Interviewer: A tryptophan on one helix stands out at this site, among leucines and beside a loop carrying arginine and glutamate. The target is the bacterial phosphohistidine phosphatase SixA: MQLWLIRHGECETNAASDEARLLTPRGLEDVAKVAAHVSVRAEDFPAALLSSPFRRAQQTAEAFRAPWGLEIETVPWLLPLSGVAAALDELRKRPEERLALVGHMPNLGLLLAALLWGLPPREAVLPRAAAALLELPAWEPGAATLKLFIKPEEIP

The starting design is an 87-residue minibinder: MKILERKAKIGDYNFTAILPESQLPTDDKPKKTYGLSSDKSNKEYLIIGPLDGTFEILGYDGDSDDKEKIDEAAEEVTKKIIEYVKQ

Predicted complex (target, then binder):
């Protein structure tokens, strides 16, 4: 199985509410660069693109929609504080062997660490607009290896 | 699951590197991802290495003072992982 973990891009600090915070112009640029970079790896294309309902995550997922040829599926278990156990339960229900998740810290960092090194996780550092690709035989803690780690500042 | 741990003390920071023993680097796969954490935060830094003698820290959480200590700790624990694997 393969799993993309994608943290939303840089976002504005001022908005009507936290869920309404938008990506900055730099955040939009960064997620577009990462999406274009991964679009050349057809062997790593996910079969589903899942996103947190928050605006900054939806804007980030939008950059991947056309390059991957997928629609965005909005799920509540990718909210910032949803927890690793909920994410694992939902992943185990999925029929797809290749998924992409767009979300937030701390949730994505905890999920990344849990899949790499087991429970209880510490919060693995996933920079804004970064995309990590995991390979794993099952949706089990400690079962993953890191295949790719892509940061927008490292793309020419 | 068995976890390899290696420690480094840099100033007043106590760092711990973790790596599942099932994921130890080999001559065929000389680069693996390690976790590095300290007693000063709940963050885990991802490190790729070490059997070719190099390592890469995949991201930081900010603060230039943390970066210097994190880099030094990563260098020390990478050497310790090499020593363990090559015994």
């Amino acid at each position: 199985m393969q799993l993309w973990l994608i943290r939303h891009g840089e976002c504005e600090t001022n908005a009507a509410s936290d869920e309404a915070r938008l990506l900055t112009p730099r955040g939009l640029e960064d997620v577009a660069k990462v999406a274009a970079h991964v679009s050349v790896r057809a062997e790593d294309f996910p079969a589903a693109l899942l996103s947190s309902p928050f605006r900054r995550a939806q804007q980030t997922a939008e950059a991947f929609r056309a390059p991957w040829g997928l629609e965005i599926e909005t799920v509540p278990w990718l909210l910032p504080l949803s927890g690793v156990a909920a994410a694992l339960d939902e992943l185990r229900k999925r029929p797809e062997e290749r998924l992409a998740l767009v979300g937030h810290m701390p949730n994505l960092g905890l999920l990344l660490a849990a899949l790499l090194w087991g429970l209880p996780p510490r919060e693995a550092v996933l920079p804004r607009a970064a995309a990590a690709l995991l390979e794993l035989p099952a949706w089990e803690p400690g079962a993953a290896t890191l295949k790719l780690f892509i940061k927008p500042e490292e793309i020419p | 699951m068995k976890i390899l741990e290696r420690k480094a003390k840099i100033g007043d920071y106590n760092f711990t590197a973790i790596l599942p023993e099932s994921q130890l680097p080999t001559d065929d796969k000389p680069k693996k991802t390690y976790g590095l954490s300290s007693d000063k935060s709940n963050k885990e830094y991802l490190i790729i290495g070490p059997l070719d003698g190099t390592f890469e820290i995949l991201g930081y959480d900010g603060d230039s003072d943390d970066k210097e200590k994190i880099d030094e700790a990563a260098e020390e624990v990478t050497k310790k992982i090499i020593e363990y694997v090559k015994q």

Designer: That tryptophan is Trp117. Arg7 and residues numbered above 100 are the target's, and the rest are the binder's. Every structure and outcome here is a model's prediction, not an experimental finding.

Interviewer: Round one is T33I/S38Q/E44F/G59Y. Thr33 touches Leu146, Ser38 hydrogen-bonds to Arg122 through backbone, and Gly59 grazes Val125, Pro127 and Lys151. Glu44 lies against Trp117, salt-bridges Arg122 and pairs its backbone with Glu123 and Val125. Hypothetically, is binding worse or better?

Designer: Far worse, the model predicts. No reliable pose emerges. Tyrosine may crowd the space at 59, but the changes can't be separated.

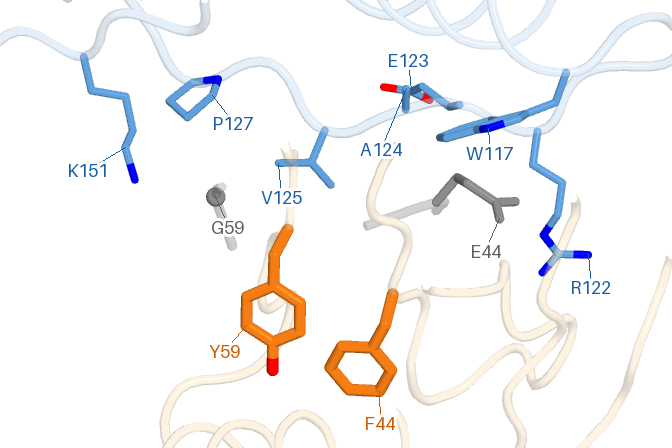
G59Y and E44F overlaid on the earlier pose near Trp117, Arg122 and Val125, with old side chains gray, new ones orange and target residues blue. The close-ups each come from a single predicted structure, whose polar contacts are dashed; only those that persist from model to model count as bonds in the text.

Interviewer: P20N/E44L replaces that same glutamate and a strand proline resting on Trp117. Would that be a step backward?

Designer: Yes, predicted binding falls sharply, with no settled pose. Polar asparagine may suit the tryptophan poorly, though the salt bridge from 44 goes too.

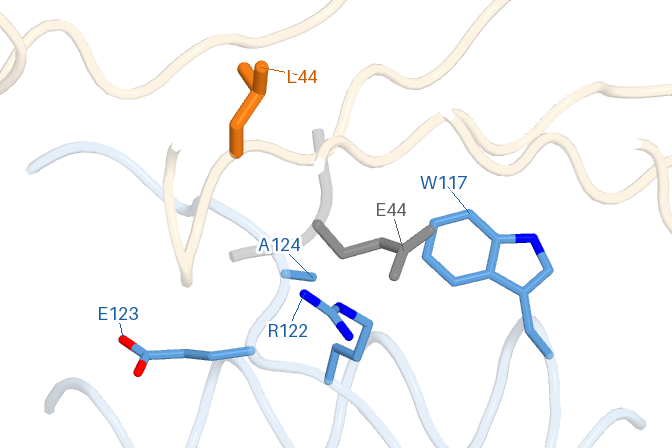
E44L overlaid on the earlier pose beside Trp117 and Arg122.

Interviewer: Next is S37W/S41Q/K43Y/L58F. Both serines hydrogen-bond to Arg122, Lys43 salt-bridges Glu123, and Leu58 touches Phe149 and makes a backbone hydrogen bond to Lys151. Does this weaken binding?

Designer: In the prediction it does, severely. The complex becomes uncertain, perhaps because so much bulk arrives at once.

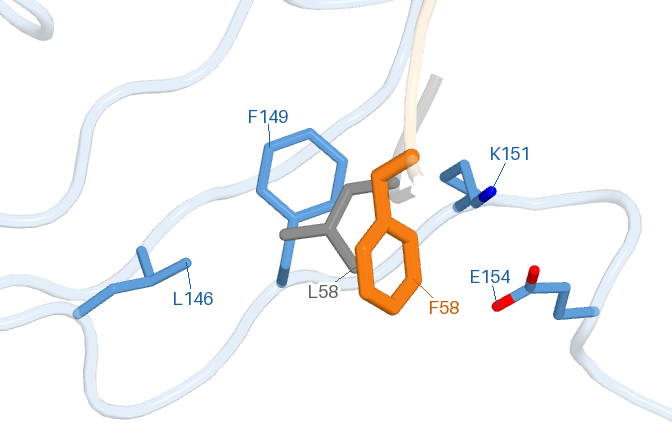
L58F overlaid on the earlier pose near Phe149 and Lys151.

Interviewer: K43E/I48V/G59E changes the lysine paired with Glu123, an isoleucine without steady target contact, and the glycine near Val125. I claim it binds about as well as the start. True or false?

Designer: False; it is predicted to bind far worse and finds no dependable pose. Glu43 could repel Glu123, and position 59 again gains a side chain.

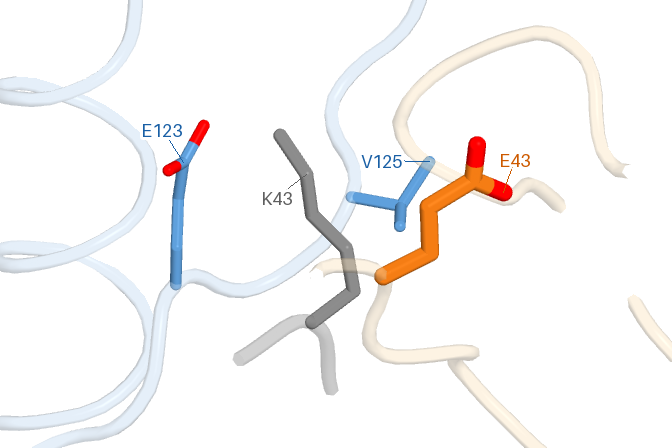
K43E overlaid on the earlier pose beside Glu123 and Val125.

Interviewer: In I18Q/S37T/Y60H/D61P, Ile18 starts against Trp117, Ser37 bonds to Arg122, and Tyr60 and Asp61 skim Val125. Would you expect worse binding or better?

Designer: Far worse, without a trustworthy pose. Losing a hydrophobic neighbour of Trp117 is one possible cause. The start remains the working design.

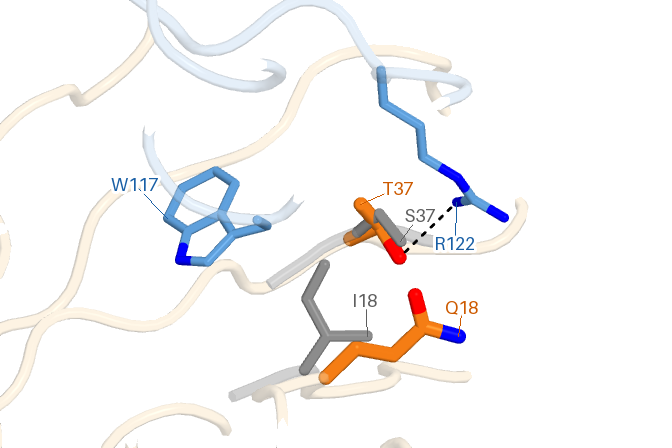
S37T and I18Q with Trp117 and Arg122.

Interviewer: E44L/G62E revisits the glutamate between Trp117 and Arg122, and changes a loop glycine with no steady contact. A step backward?

Designer: No, a predicted step forward, and it becomes the working design. Leu44 keeps the backbone pairing and Trp117 contact, while Glu62 salt-bridges Arg7 and Arg128. Ile18 gains Leu119 and Thr33 gains Trp117, although the salt bridges from 43 and 44 disappear. Leucine plausibly suits the aromatic surface, and glutamate the arginines, but neither earns sole credit. Round two's loss now points toward P20N.

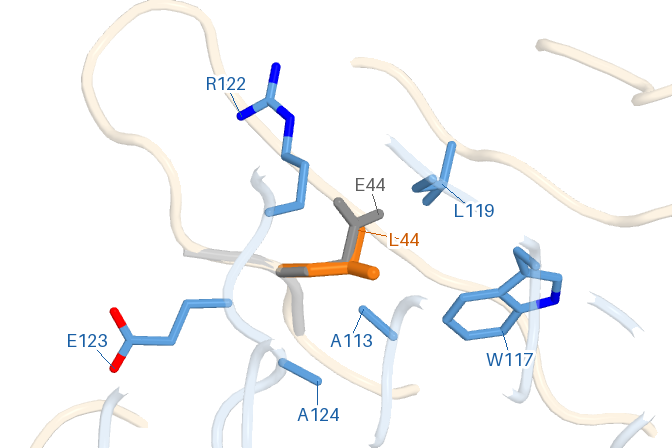
E44L among Ala113, Trp117, Arg122 and Ala124.

Interviewer: Now I18Y/K43I/D61P. Ile18 touches Trp117 and Leu119, Lys43 now leans on Val125, and Asp61 just reaches that valine. Does binding weaken?

Designer: No, it strengthens in the model, and all three carry forward. Tyr18 leaves Trp117, keeps Leu119 and hydrogen-bonds to Arg122. Ile43 touches Glu123, and Pro61 settles against Val125. Elsewhere, Ile3 reaches Trp117 and Leu44 adds Ala113 and Ala124. Closer nonpolar packing may explain the gain.

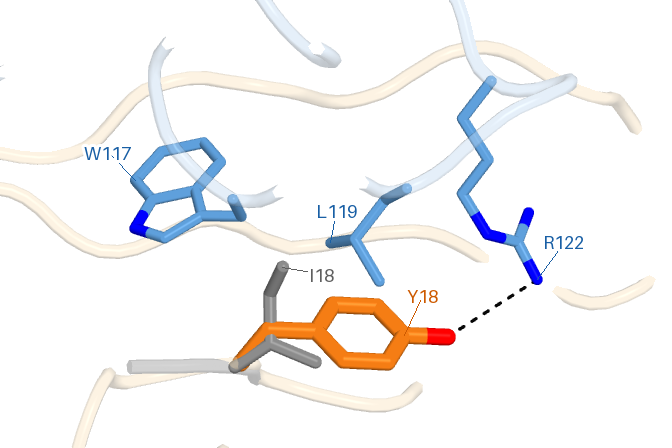
I18Y with Trp117, Leu119 and Arg122.

Interviewer: Take M1Y/Y34F/G59W. Met1 contacts Trp117 and Gly142, Tyr34 brushes Trp117, and Gly59 still skirts Val125, Pro127 and Lys151. True or false: this and the working design bind about equally?

Designer: False; computed binding is far worse, with no clear placement. Tryptophan may not fit at 59, and a rigid ring may replace flexible Met1 badly.

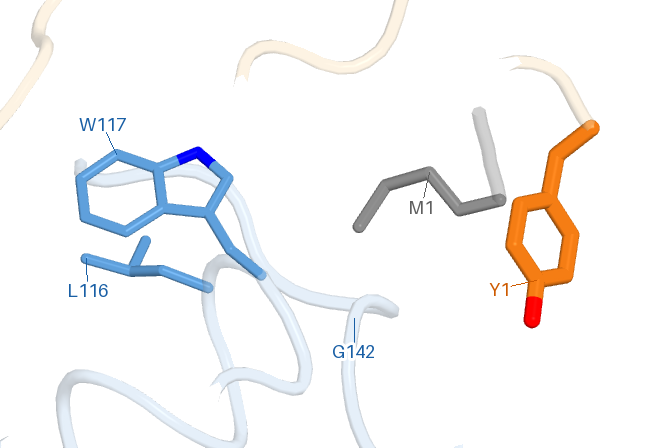
M1Y overlaid on the earlier pose near Trp117 and Gly142.

Interviewer: What about G35A/I43L/L44G? Gly35 grazes Trp117, Ile43 touches Glu123, and Leu44 nestles among Ala113, Trp117, Arg122 and Ala124. Hypothetically, worse or better?

Designer: Far worse by prediction, though a pose survives. Gly44 keeps the backbone pairing but loses the side-chain packing. Ala35 meets Trp117, Leu43 adds Val125 and new hydrogen bonds appear elsewhere, while Tyr18 loses its contacts and Thr33 leaves Trp117. I infer that backbone pairing cannot make up for an emptied pocket.

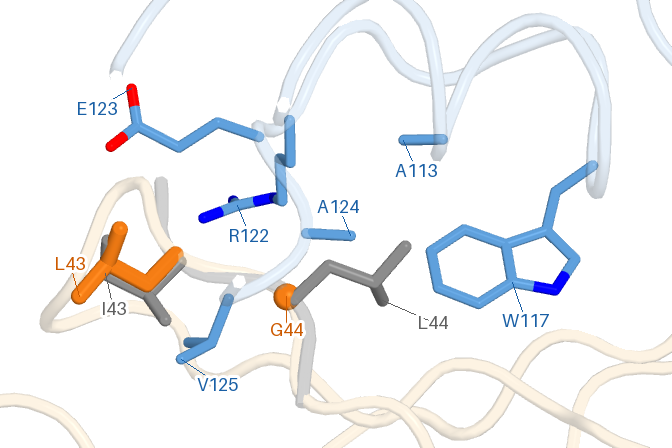
L44G and I43L with Ala113, Trp117, Ala124 and Val125.

Interviewer: T33S/L44A/L58M changes that same leucine, the threonine touching Trp117 and Leu146, and the leucine against Phe149. Would it set the binder back?

Designer: Yes, modelled binding worsens greatly and the pose is unresolved. Serine and alanine both remove carbon beside Trp117, probably leaving gaps.

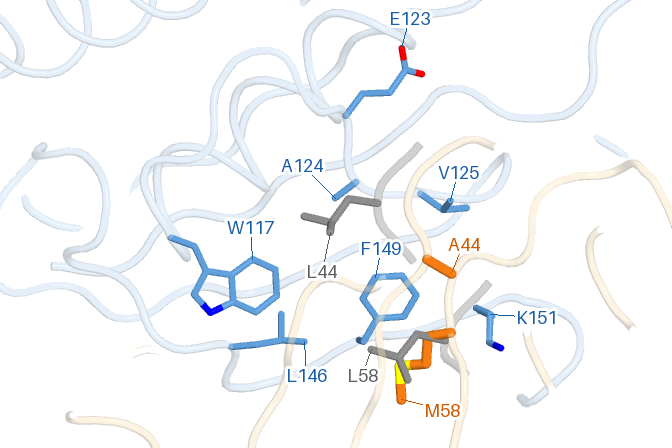
L58M and L44A overlaid on the earlier pose near Trp117, Ala124 and Phe149.

Interviewer: P20N/F55A replaces the proline on Trp117 and a strand phenylalanine with no steady target contact. Does it weaken binding?

Designer: Yes, drastically in the prediction, leaving no credible pose. Suspicion falls on P20N again, although removing Phe55 could destabilise the binder's own fold.

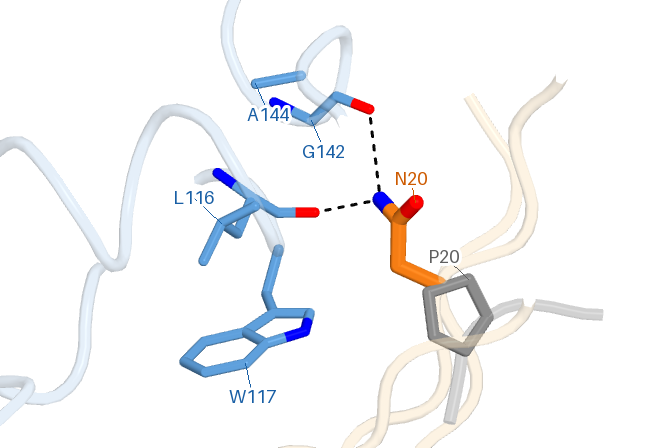
P20N near Leu116, Trp117 and Gly142.

Interviewer: In K29R/I47V/P50A/E56K, the first three positions have no steady target contact, and Glu56 sits near the like-charged Glu154. My claim is that binding stays about the same. True or false?

Designer: False; the variant is predicted to bind better and becomes the working design. Lys56 salt-bridges Glu154, while Ile3 slips off Trp117 and Leu46 off Leu112. Turning repulsion into attraction is the likeliest reason, but the other three, still without steady contacts, could help through the fold.

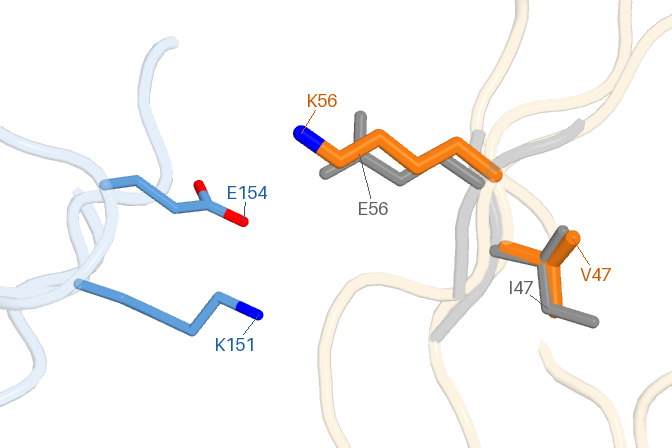
E56K and I47V with Lys151 and Glu154.

Interviewer: Then I43N/L46K. Ile43 now only skims Glu123 and Val125, while Leu46, on a strand, contacts Trp117 and Phe149. Would binding be worse or better?

Designer: Far worse, as computed, with no secure pose. Burying lysine's charge between aromatic rings is probably costly.

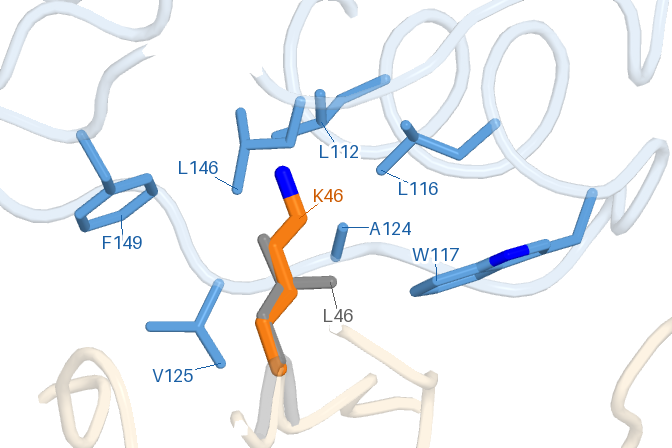
L46K overlaid on the earlier pose near Leu112, Trp117 and Phe149.

Interviewer: Y18G/P20L/Q23F/L46R changes that leucine too, with Tyr18 on Leu119, Pro20 on Trp117 and Gln23, which grazes Thr145. Is that a step backward?

Designer: Yes, a large predicted one, and the model cannot place the binder reliably. Arginine would bring charge into the same hydrophobic patch, while glycine removes the ring covering Leu119.

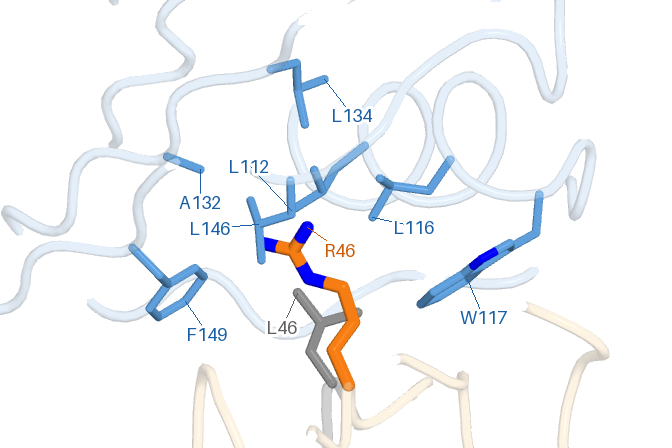
L46R overlaid on the earlier pose near Trp117, Leu146 and Phe149.

Interviewer: Consider M1L/Y18W/L58D/E62W. Met1 touches Trp117 and Gly142, Tyr18 touches Leu119, Leu58 meets Phe149, and Glu62 pairs with Arg7 and Arg128. Does binding weaken?

Designer: It is expected to, greatly, and no convincing pose remains. Trp62 cannot form salt bridges, and Asp58 would put charge against Phe149. Either could matter.

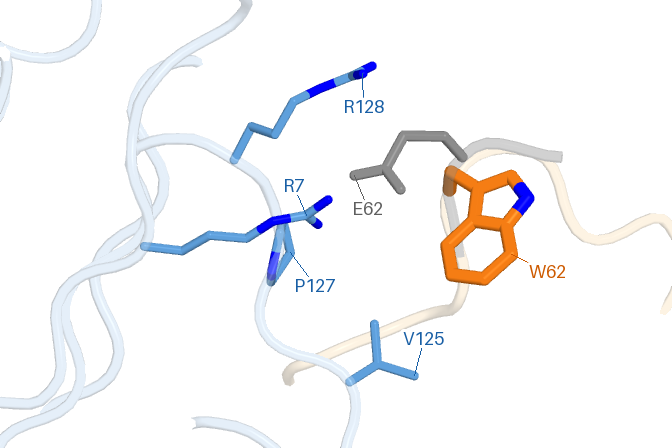
E62W with Arg7, Pro127 and Arg128.

Interviewer: Y34M/S37E changes the tyrosine brushing Trp117 and the serine resting against Arg122. It binds about as well as the working design: true or false?

Designer: False; predicted binding is worse. Met34 still brushes Trp117, and Glu37 keeps the Arg122 contact and adds a salt bridge. The contacts don't explain the decline, so an added charge pair is no guarantee of improvement.

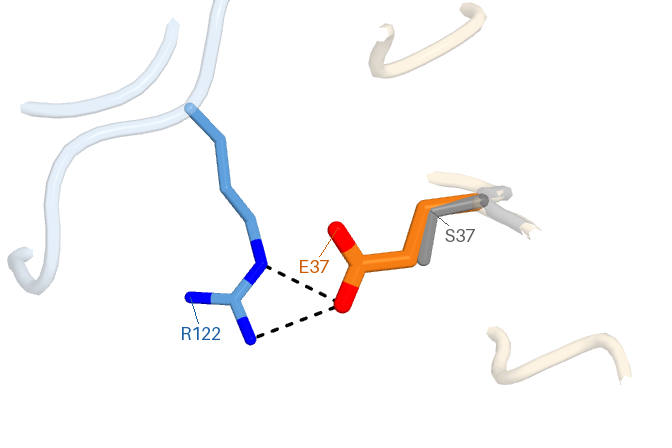
S37E beside Arg122.

Interviewer: Next, P20G/N42H/I43Q/L44E. Pro20 lies on Trp117, Asn42 hydrogen-bonds to the backbones of Pro121 and Glu123, Ile43 skims Glu123 and Val125, and Leu44 fills the space by Trp117 and Ala124. Hypothetically, worse or better?

Designer: Far worse in the model, with the pose in doubt. The start accommodates Glu44, so its return hardly explains everything. Losing Pro20 or disturbing the loop at 42 may contribute.

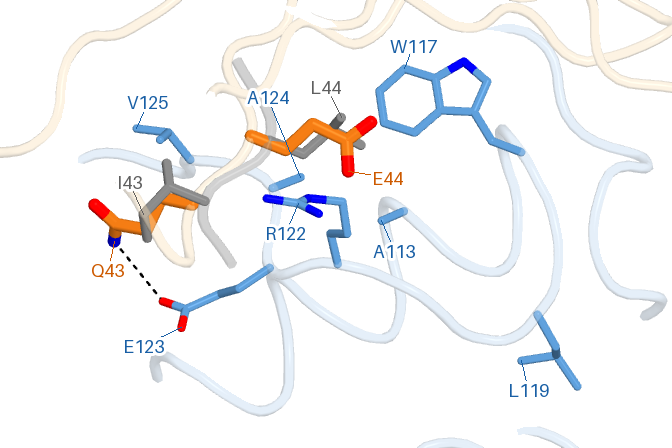
L44E and I43Q with Trp117, Arg122, Glu123 and Val125.

Interviewer: Y34F/G59V removes the hydroxyl from the tyrosine at the edge of Trp117, and replaces the glycine near Val125, Pro127 and Lys151. A step backward?

Designer: Yes, predicted binding drops steeply, without a reliable pose. Every variant replacing Gly59 fares far worse, suggesting tight space or a backbone shape that needs glycine. But Gly59 never changes alone, and variants altering Tyr34 also all lose ground.

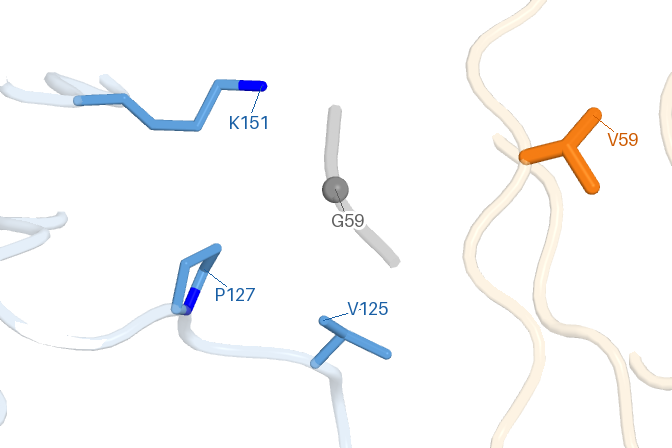
G59V overlaid on the earlier pose near Val125, Pro127 and Lys151.

Interviewer: Which design is best overall?

Designer: The one from round twelve, carrying I18Y/K29R/K43I/E44L/I47V/P50A/E56K/D61P/G62E. It is predicted to bind far better than the start, with a confidently modelled interface: MKILERKAKIGDYNFTAYLPESQLPTDDRPKKTYGLSSDKSNILYLVIGALDGTFKILGYPEDSDDKEKIDEAAEEVTKKIIEYVKQ

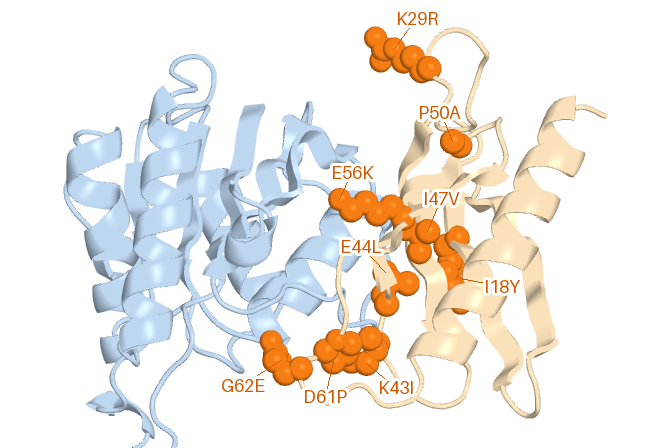
The final complex, with the target pale blue, the binder pale orange and side chains that differ from the start as orange spheres.

Interviewer: So what does this target want from a binder?

Designer: The predictions favor nonpolar cover for Trp117, supplied by Met1, Pro20, Thr33, Leu44 and Leu46. Leu46 and Leu58 also meet Phe149, Tyr18 covers Leu119, and Tyr45 and Pro61 rest on Val125. Asn42 and Leu44 pair their backbones with the target's loop at Glu123 and Val125, while the small serines at 37 and 41 meet Arg122. Around that core, they favor complementary charges: lysine at 56 for Glu154, and glutamate at 62 for Arg7 and Arg128.

They disfavor charge at 46 or 58, shrinking Leu44, and replacing Pro20 or Gly59. Since the changes always come in groups, each preference for a single position remains an inference.